A tryptophan on a strand of the target, the CutA1 divalent ion tolerance protein from Pterygota, marks a site that also includes acidic side chains and a proline-containing loop. The binder is a 125-residue nanobody. All structures and binding outcomes here are computational estimates, and none has been measured.

Target sequence: MGDKIPTPYESGSNSVVFVTTPTKDAARKLARCITEHKLAACVNIIPQIESIYVWEGKVNEDSEYLMMIKTRTERIDELSKYVSENHPYSVAEVISLPIENGNLPYLNWIRETVPEKPVPK

Starting nanobody: EVQLVESGGGLVEAGGSLRLSCVASGLTDNNYAMAWFRQVPGQEREFVSHIVWSNGITYYADSVKGRFTISRDNAKNAMYLQMNELKPDDTAVYYCAASTHIRVSRGDEERISFWGQGTQVTVSS

Here is the predicted structure of the unmutated complex.
């Protein structure tokens, strides 16, 4: 028998998704739910970010929480829908970046943890 | 022009119930939040309850949690506050509020865009 060849990582098949929340409790609730629904492999919660932006001609400053979510790129639409339906803001921020590369054991763990999008019949 | 019209206030004995209504006009999409605030004369306005209009998620002040229920009727553009187990400390003018701010959170009075005229709730002991 020949050597087993590990499956190479396809650039962009996993993504990092960013979501902001106004409170730690909102971030923790969303993170638990998306992980339990297998829409995310891991969520890092970054406390005490500062958000500075213009709204209706005025500069706004908020103390917020940033969720850094690792998941399959093909599941982002489902993830975004879930977050929007359960988010304290009227318009949730859900934006993503593809993961170009990384260490293969971690990238495979994401794929093993988050199921593929169901194939329609 | 956005207008908020409250109704349903009145006098009620402690332990009783009231249902407040707020009818909104002039809001053109679901990207806003609605809230109830209350104020006792000589005091700062206090957050009571908040509903995210786009998804129906609700929030309550700790002092009313379990006794008050906020709800909405999208077809009528109406928000309600069911107030049960009323206490004398609930006596206040209750204001309907709406925010079109993209990042409004519960209790964020600075980001309220529109206010109703208020309706008096008086709870006798």
């Amino acid at each position: 028998m020949g050597d087993k060849i590990p499956t190479p990582y396809e650039s962009g098949s996993n993504s990092v998704v960013f979501v902001t929340t106004p409170t730690k409790d909102a971030a923790r609730k969303l993170a638990r739910c998306i992980t339990e629904h297998k829409l995310a492999a891991c969520v890092n919660i970054i406390p005490q970010i500062e958000s500075i932006y213009v709204w209706e001609g005025k500069v706004n400053e908020d103390s917020e929480y940033l969720m850094m979510i690792k998941t399959r790129t093909e599941r982002i639409d489902e993830l975004s829908k879930y977050v929007s339906e359960n988010h304290p803001y009227s318009v949730a921020e859900v934006i993503s970046l593809p993961i170009e590369n990384g260490n293969l054991p971690y990238l495979n763990w994401i794929r093993e943890t988050v199921p593929e999008k169901p194939v329609p019949k | 022009e956005v207008q908020l019209v409250e109704s349903g206030g009145g006098l009620v004995e402690a332990g009783g119930s009231l249902r407040l209504s707020c009818v909104a006009s002039g809001l053109t999409d679901n990207n806003y939040a609605m809230a109830w605030f209350r104020q006792v004369p000589g005091q700062e306005r206090e957050f009571v309850s908040h509903i995210v209009w786009s998804n129906g998620i609700t929030y309550y002040a700790d002092s009313v949690k379990g006794r008050f229920t906020i709800s909405r009727d999208n077809a009528k553009n109406a928000m309600y506050l069911q107030m049960n187990e009323l206490k004398p400390d609930d006596t206040a003018v209750y204001y309907c509020a709406a925010s079109t701010h993209i990042r409004v959170s519960r209790g964020d009075e600075e980001r309220i865009s529109f206010w109703g005229q208020g309706t008096q709730v008086t709870v006798s002991s």

Numbering runs sequentially along each chain, without an antibody scheme. Every edit is made to the binder, and the starting design is the current lead until a variant displaces it.

## Trial 1: R103Q

R103 in CDR3 rests against target Y53, E64 and Y89 and forms salt bridges with E64 and E93. Relative to the current lead, predicted binding deteriorates sharply. No reliable placement emerges for the variant. Glutamine is neutral, so the lost charge pairing is a likely cause.

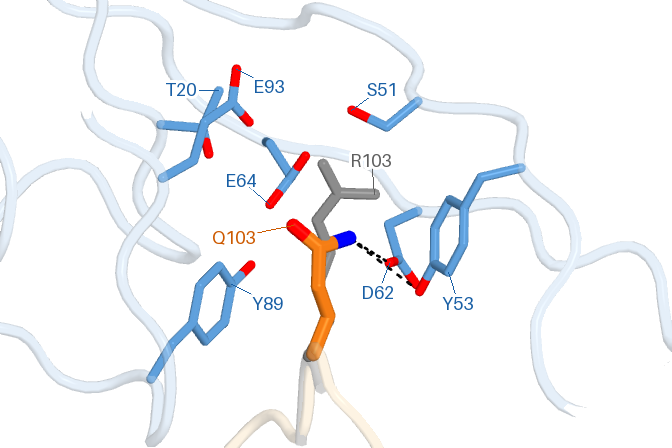
R103Q near target Y53, E64, Y89 and E93, with the old side chain gray, the new one orange and target residues blue. Each close-up shows one of several predicted models, with close polar atoms joined by dashes; only those that persist from model to model count as bonds in the text.

## Trial 2: Y32L

Y32 in CDR1 hydrogen-bonds through its backbone to target S90. Expected effect on the binder's hold: looser. The bound arrangement is uncertain. Leucine offers the same backbone, which suggests that the tyrosine side chain also matters.

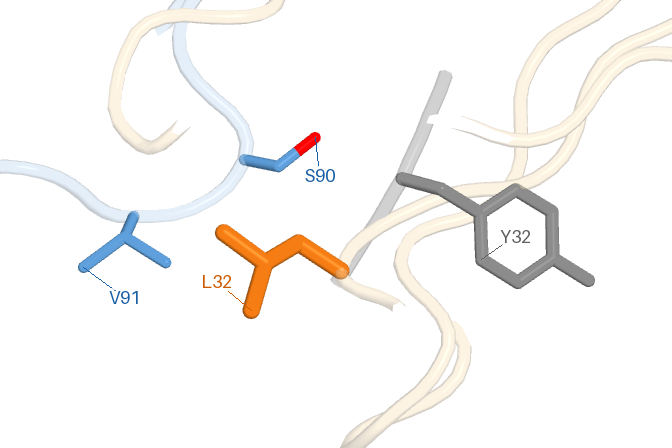
Y32L beside target S90 and V91.

## Trial 3: N31R+T100F+R103W

N31 in CDR1 leans on target V91, T100 in CDR3 grazes target W55 and E56, and R103 pairs with target E64 and E93. With these edits, the binder is predicted to grip far worse. It finds no dependable pose. Losing the charge at 103 may again contribute, though the three enlarged side chains cannot be judged separately.

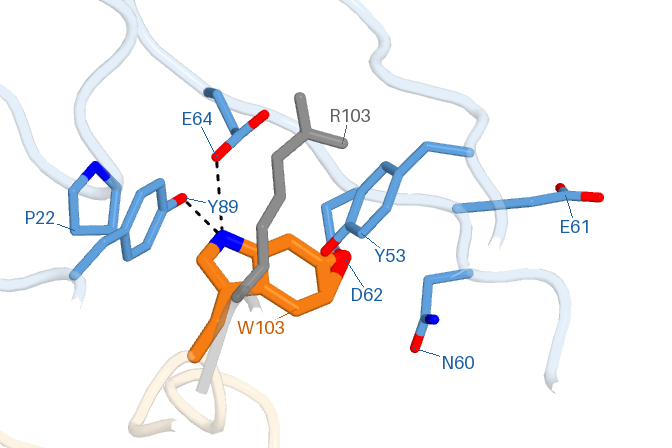
R103W among target Y53, E64 and Y89.

## Trial 4: V52I

V52 in CDR2 sits against target P88. What isoleucine does to computed binding is reduce it. The new contacts are unresolved, but there may be too little room beside the proline for an extra carbon.

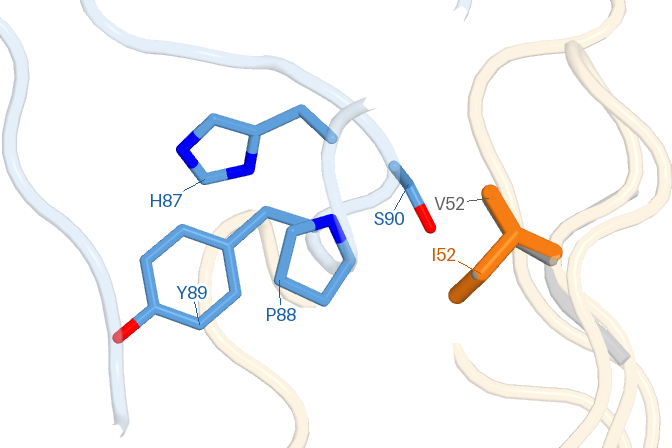
V52I beside the target loop from H87 to S90.

## Trial 5: V104R+S105A

Consider two CDR3 neighbours: V104 skims target P88 and Y89, and S105 touches target P22. Editing both hurts predicted binding badly. The complex is too uncertain to show whether the long, charged arginine or the missing hydroxyl is responsible.

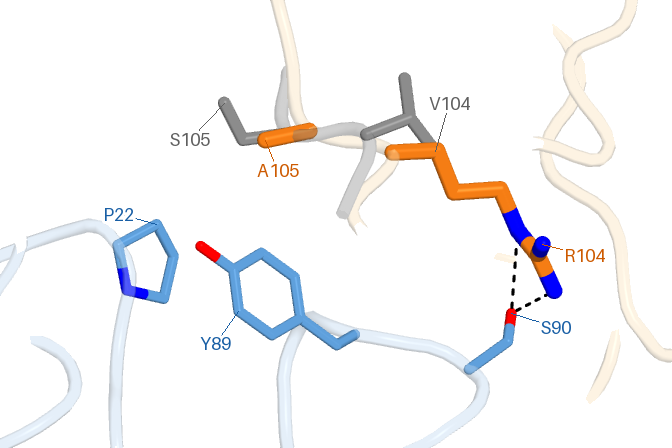
V104R+S105A near target P22, Y89 and S90.

## Trial 6: V52W+H101Y

V52 contacts target P88, while H101 in CDR3 lies against target Y53 and W55 and hydrogen-bonds to N60. Against the current lead, modelled binding is judged far worse. No clear docking results. Both replacements are larger, so crowding is plausible and would agree with V52I.

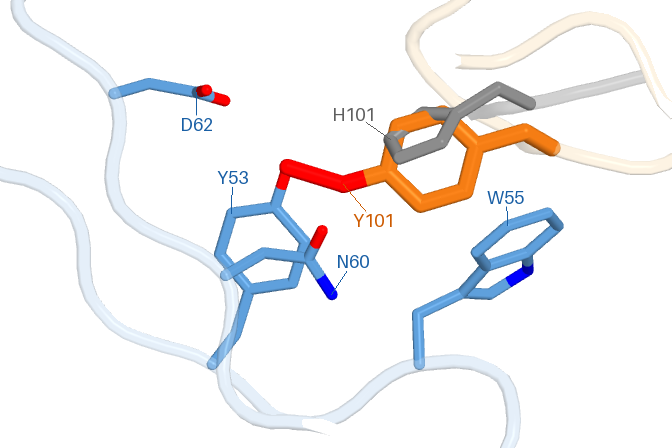
H101Y among target Y53, W55, N60 and D62.

## Trial 7: S54F+N55P

In CDR2, S54 hydrogen-bonds to the target backbone at S90. N55 does so at target S84 and H87, and also touches E85. Relative to the current lead, expected binding deteriorates greatly. The variant cannot be placed with confidence. Proline cannot donate asparagine's hydrogen bonds and may bend the loop, while phenylalanine could add a cost of its own.

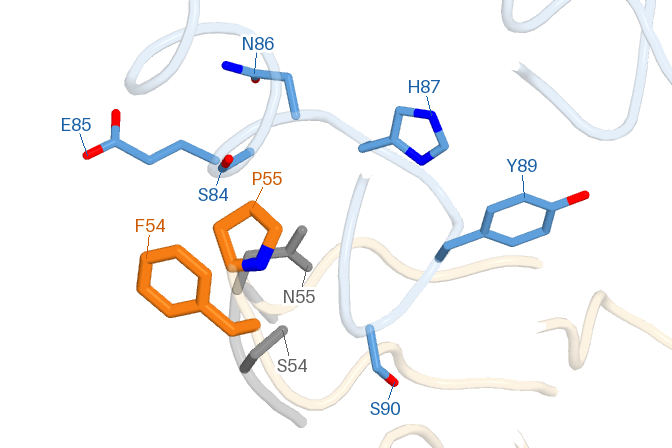
S54F+N55P laid onto the earlier design's pose, near target S84, E85, H87 and S90.

## Trial 8: Y59R+H101Y+R111Y

Y59 in CDR2 meets target P88, and H101 meets target Y53, W55 and N60. R111 in CDR3 hydrogen-bonds to target Y53 and N60 and forms a salt bridge with D62. Predicted effect on the hold: much looser. The pose is unreliable. Tyrosine cannot keep the salt bridge, which is one of several possible causes.

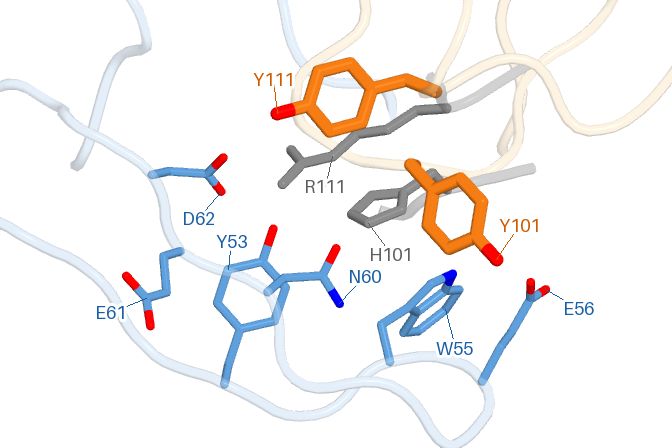
H101Y and R111Y laid onto the earlier design's pose, near target Y53, W55, N60 and D62.

## Trial 9: S54D

This edit replaces only the serine that bonds to the backbone of target S90. With S54D, the modelled binder grips worse. Its position is unsettled. Aspartate normally cannot donate a hydrogen bond, and its negative charge may suit this acidic site poorly.

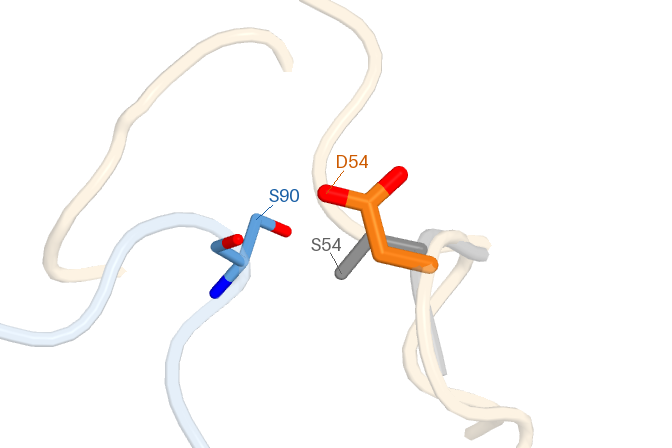
S54D laid onto the earlier design's pose, beside target S90.

## Trial 10: I102A

I102 in CDR3 lies against target W55 and V91. What alanine does to predicted binding is improve it greatly, and this variant becomes the current lead.

A102 keeps both contacts and adds backbone-to-backbone hydrogen bonds with target S90 and V91. Binder T100 now hydrogen-bonds to target E56 and, through its backbone, to W55, while binder H101 settles against target N60. In exchange, binder S54 loses its bond to target S90, and R103 loses its packing against target E64 and its salt bridge with E93. The smaller side chain probably lets CDR3 come close enough for the main chains to pair, outweighing those losses.

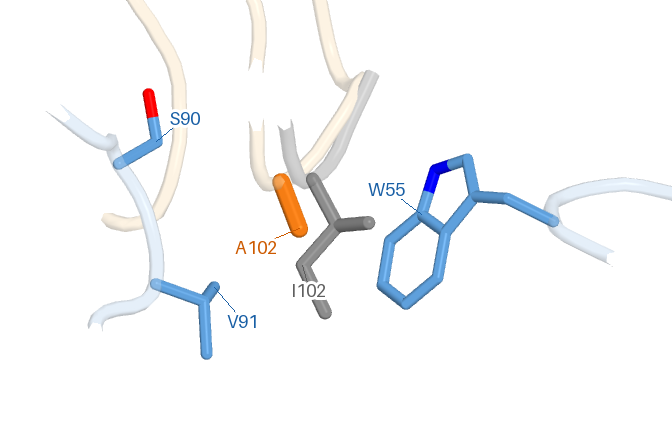
I102A beside target W55, S90 and V91.

## Trial 11: Y32G+V104L+R111Q

In the current lead, which now carries A102, the Y32 backbone bonds to target S90 and V104 brushes target P88, Y89 and S90. R111 engages target Y53, N60 and D62. Together, the edits severely hurt computed binding. No trustworthy complex forms. Glycine may loosen CDR1 and glutamine gives up a salt bridge, but no edit is tested alone.

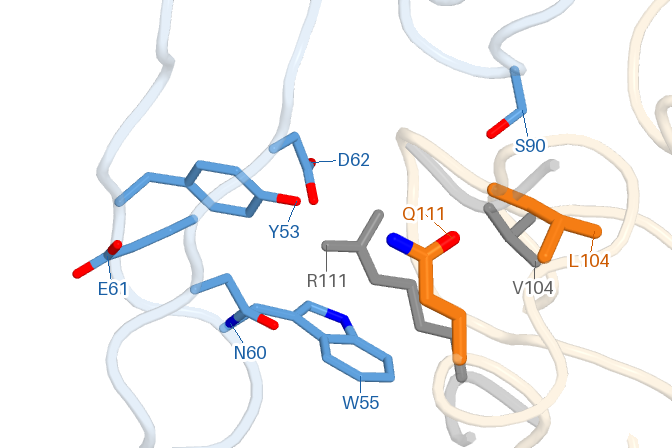
V104L and R111Q with target Y53, N60, D62 and S90.

## Trial 12: Y32R

Y32, with its backbone bond to target S90, becomes arginine. Compared with the current lead, predicted binding is judged far worse. R32 keeps that bond, so the contacts do not explain the drop. The aromatic ring may help shape CDR1.

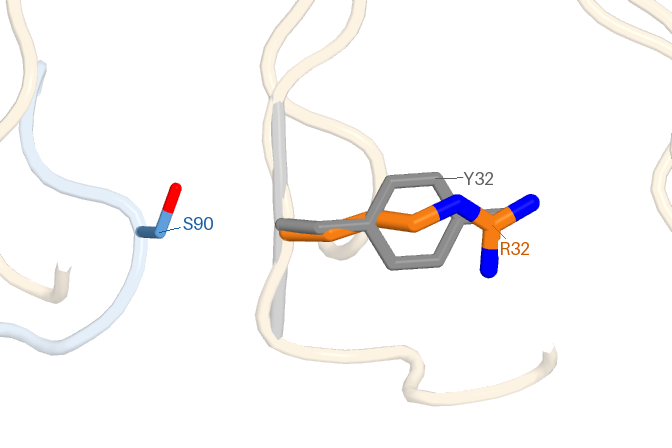
Y32R beside target S90.

## Trial 13: A33H+N55T+T100W

A33 in CDR1 just reaches target S90. N55 bonds to the target backbone at S84, E85 and H87, and T100 bonds to target W55 and E56. Relative to the current lead, modelled binding deteriorates steeply. The new contacts cannot be assigned. Threonine may be too short to replace asparagine, and either new ring could obstruct a close approach.

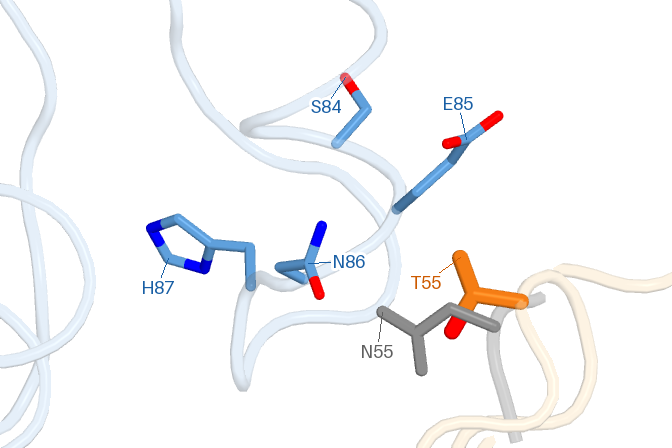
N55T beside target S84, E85, N86 and H87.

## Trial 14: I57L+R103K+S105T

I57 in CDR2 touches target N86. R103 lies along target Y53 and Y89 and pairs with E64, while S105 now only grazes target P22 and Y89. Computed effect on the hold: tighter. All three edits join the current lead.

L57 still touches target N86. K103 keeps arginine's contacts and adds packing against target E64, and T105 sits against target P22 and Y89. Binder Y32 loses its bond to target S90. A snugger CDR3 with its charge preserved may explain the gain, though no single edit can be credited.

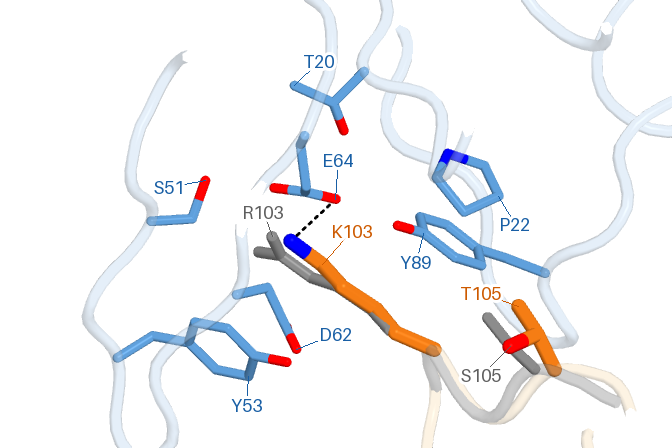
R103K and S105T among target P22, Y53, E64 and Y89.

## Trial 15: Y59R+T100N

Y59 rests on target P88, and T100 bonds to target W55 and E56. With this pair of edits, the binder is expected to grip much worse.

R59 makes no lasting contact, and N100 keeps only the bond to target E56. Binder H101 trades packing against target N60 for a hydrogen bond to Y53, and T105 gains contact with target P88. These gains apparently cannot replace the ring against the proline and the backbone bond to target W55.

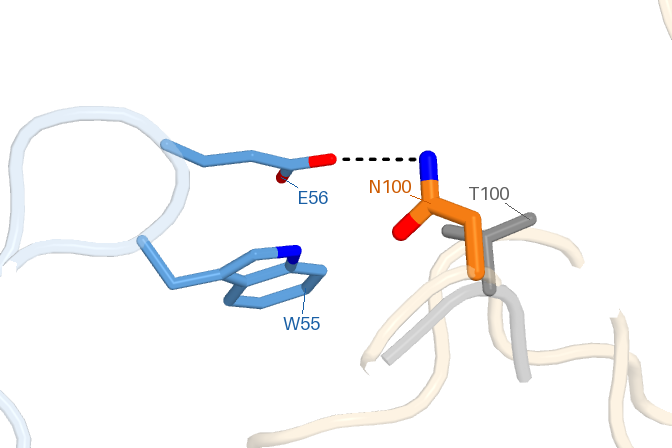
T100N beside target W55 and E56.

## Trial 16: Y32L

Leucine returns at 32, where tyrosine now makes only glancing contact with target S90. Its predicted effect is to reduce binding. L32 sits against target S90 and restores the backbone bond, and binder V52 also reaches S90, but binder N31 leaves target V91. A shift in CDR1 may cost more than the added contacts return.

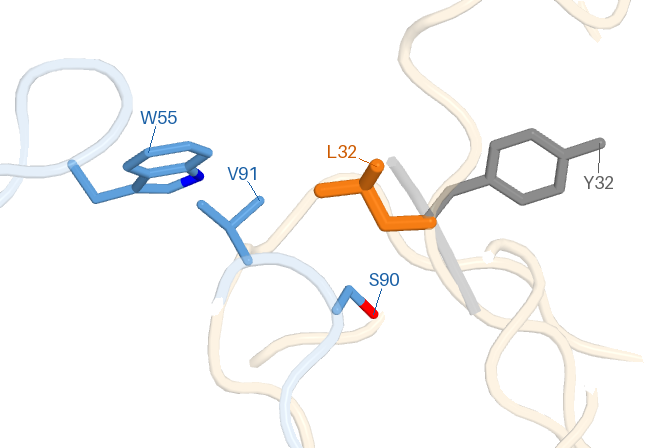
Y32L near target W55, S90 and V91.

## Trial 17: S54R+R106K

Consider two peripheral residues: S54 now only skims target S90, and R106 in CDR3 has no consistent partner on the target. Editing both helps predicted binding, and the variant becomes the current lead.

Neither new side chain gains a contact, although the binder's Y32 backbone bonds to target S90 again. The contacts explain little here. Extra positive charge near an acidic site would fit the opposite result with S54D, but S54R is not separated from R106K.

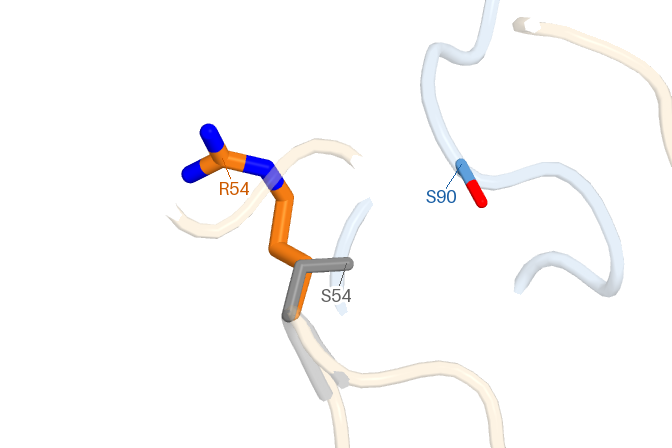
S54R beside target S90.

## The resulting design

The best design overall carries S54R+I57L+I102A+R103K+S105T+R106K and is predicted to bind far better than the start, with a confidently modelled interface.

Final sequence: EVQLVESGGGLVEAGGSLRLSCVASGLTDNNYAMAWFRQVPGQEREFVSHIVWRNGLTYYADSVKGRFTISRDNAKNAMYLQMNELKPDDTAVYYCAASTHAKVTKGDEERISFWGQGTQVTVSS

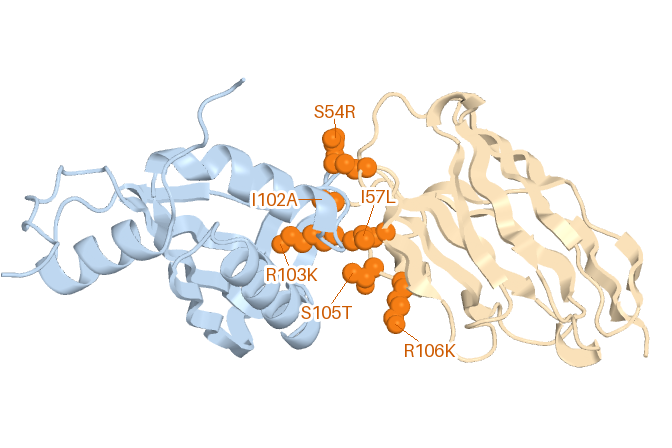
The whole final complex, with the target pale blue, the binder pale orange and side chains that differ from the start as orange spheres.

## What the target wants

The predictions favor a CDR3 that lies close against the target. The clearest evidence is for a small side chain at binder position 102, where alanine touches target W55 and pairs its backbone with S90 and V91. Nearby, they favor T100 bonding to target W55 and E56, H101 against target Y53, W55 and N60, and a compact T105 against target P22 and Y89. Positive residues at 103 and 111 meet target E64 and D62, respectively.

In the other loops, the predictions favor N31 against target V91, tyrosine at 32, and V52 and Y59 around target P88. N55 supplies hydrogen bonds to the target backbone, and an aliphatic residue at 57 covers target N86.

Single edits argue against neutral glutamine at 103, aspartate at 54, extra bulk at 52, and leucine or arginine at 32. Large rings at 100, tyrosine at 101, arginine at 59 and replacements of N55, V104 or R111 also look unfavorable, though that evidence comes only from combined edits.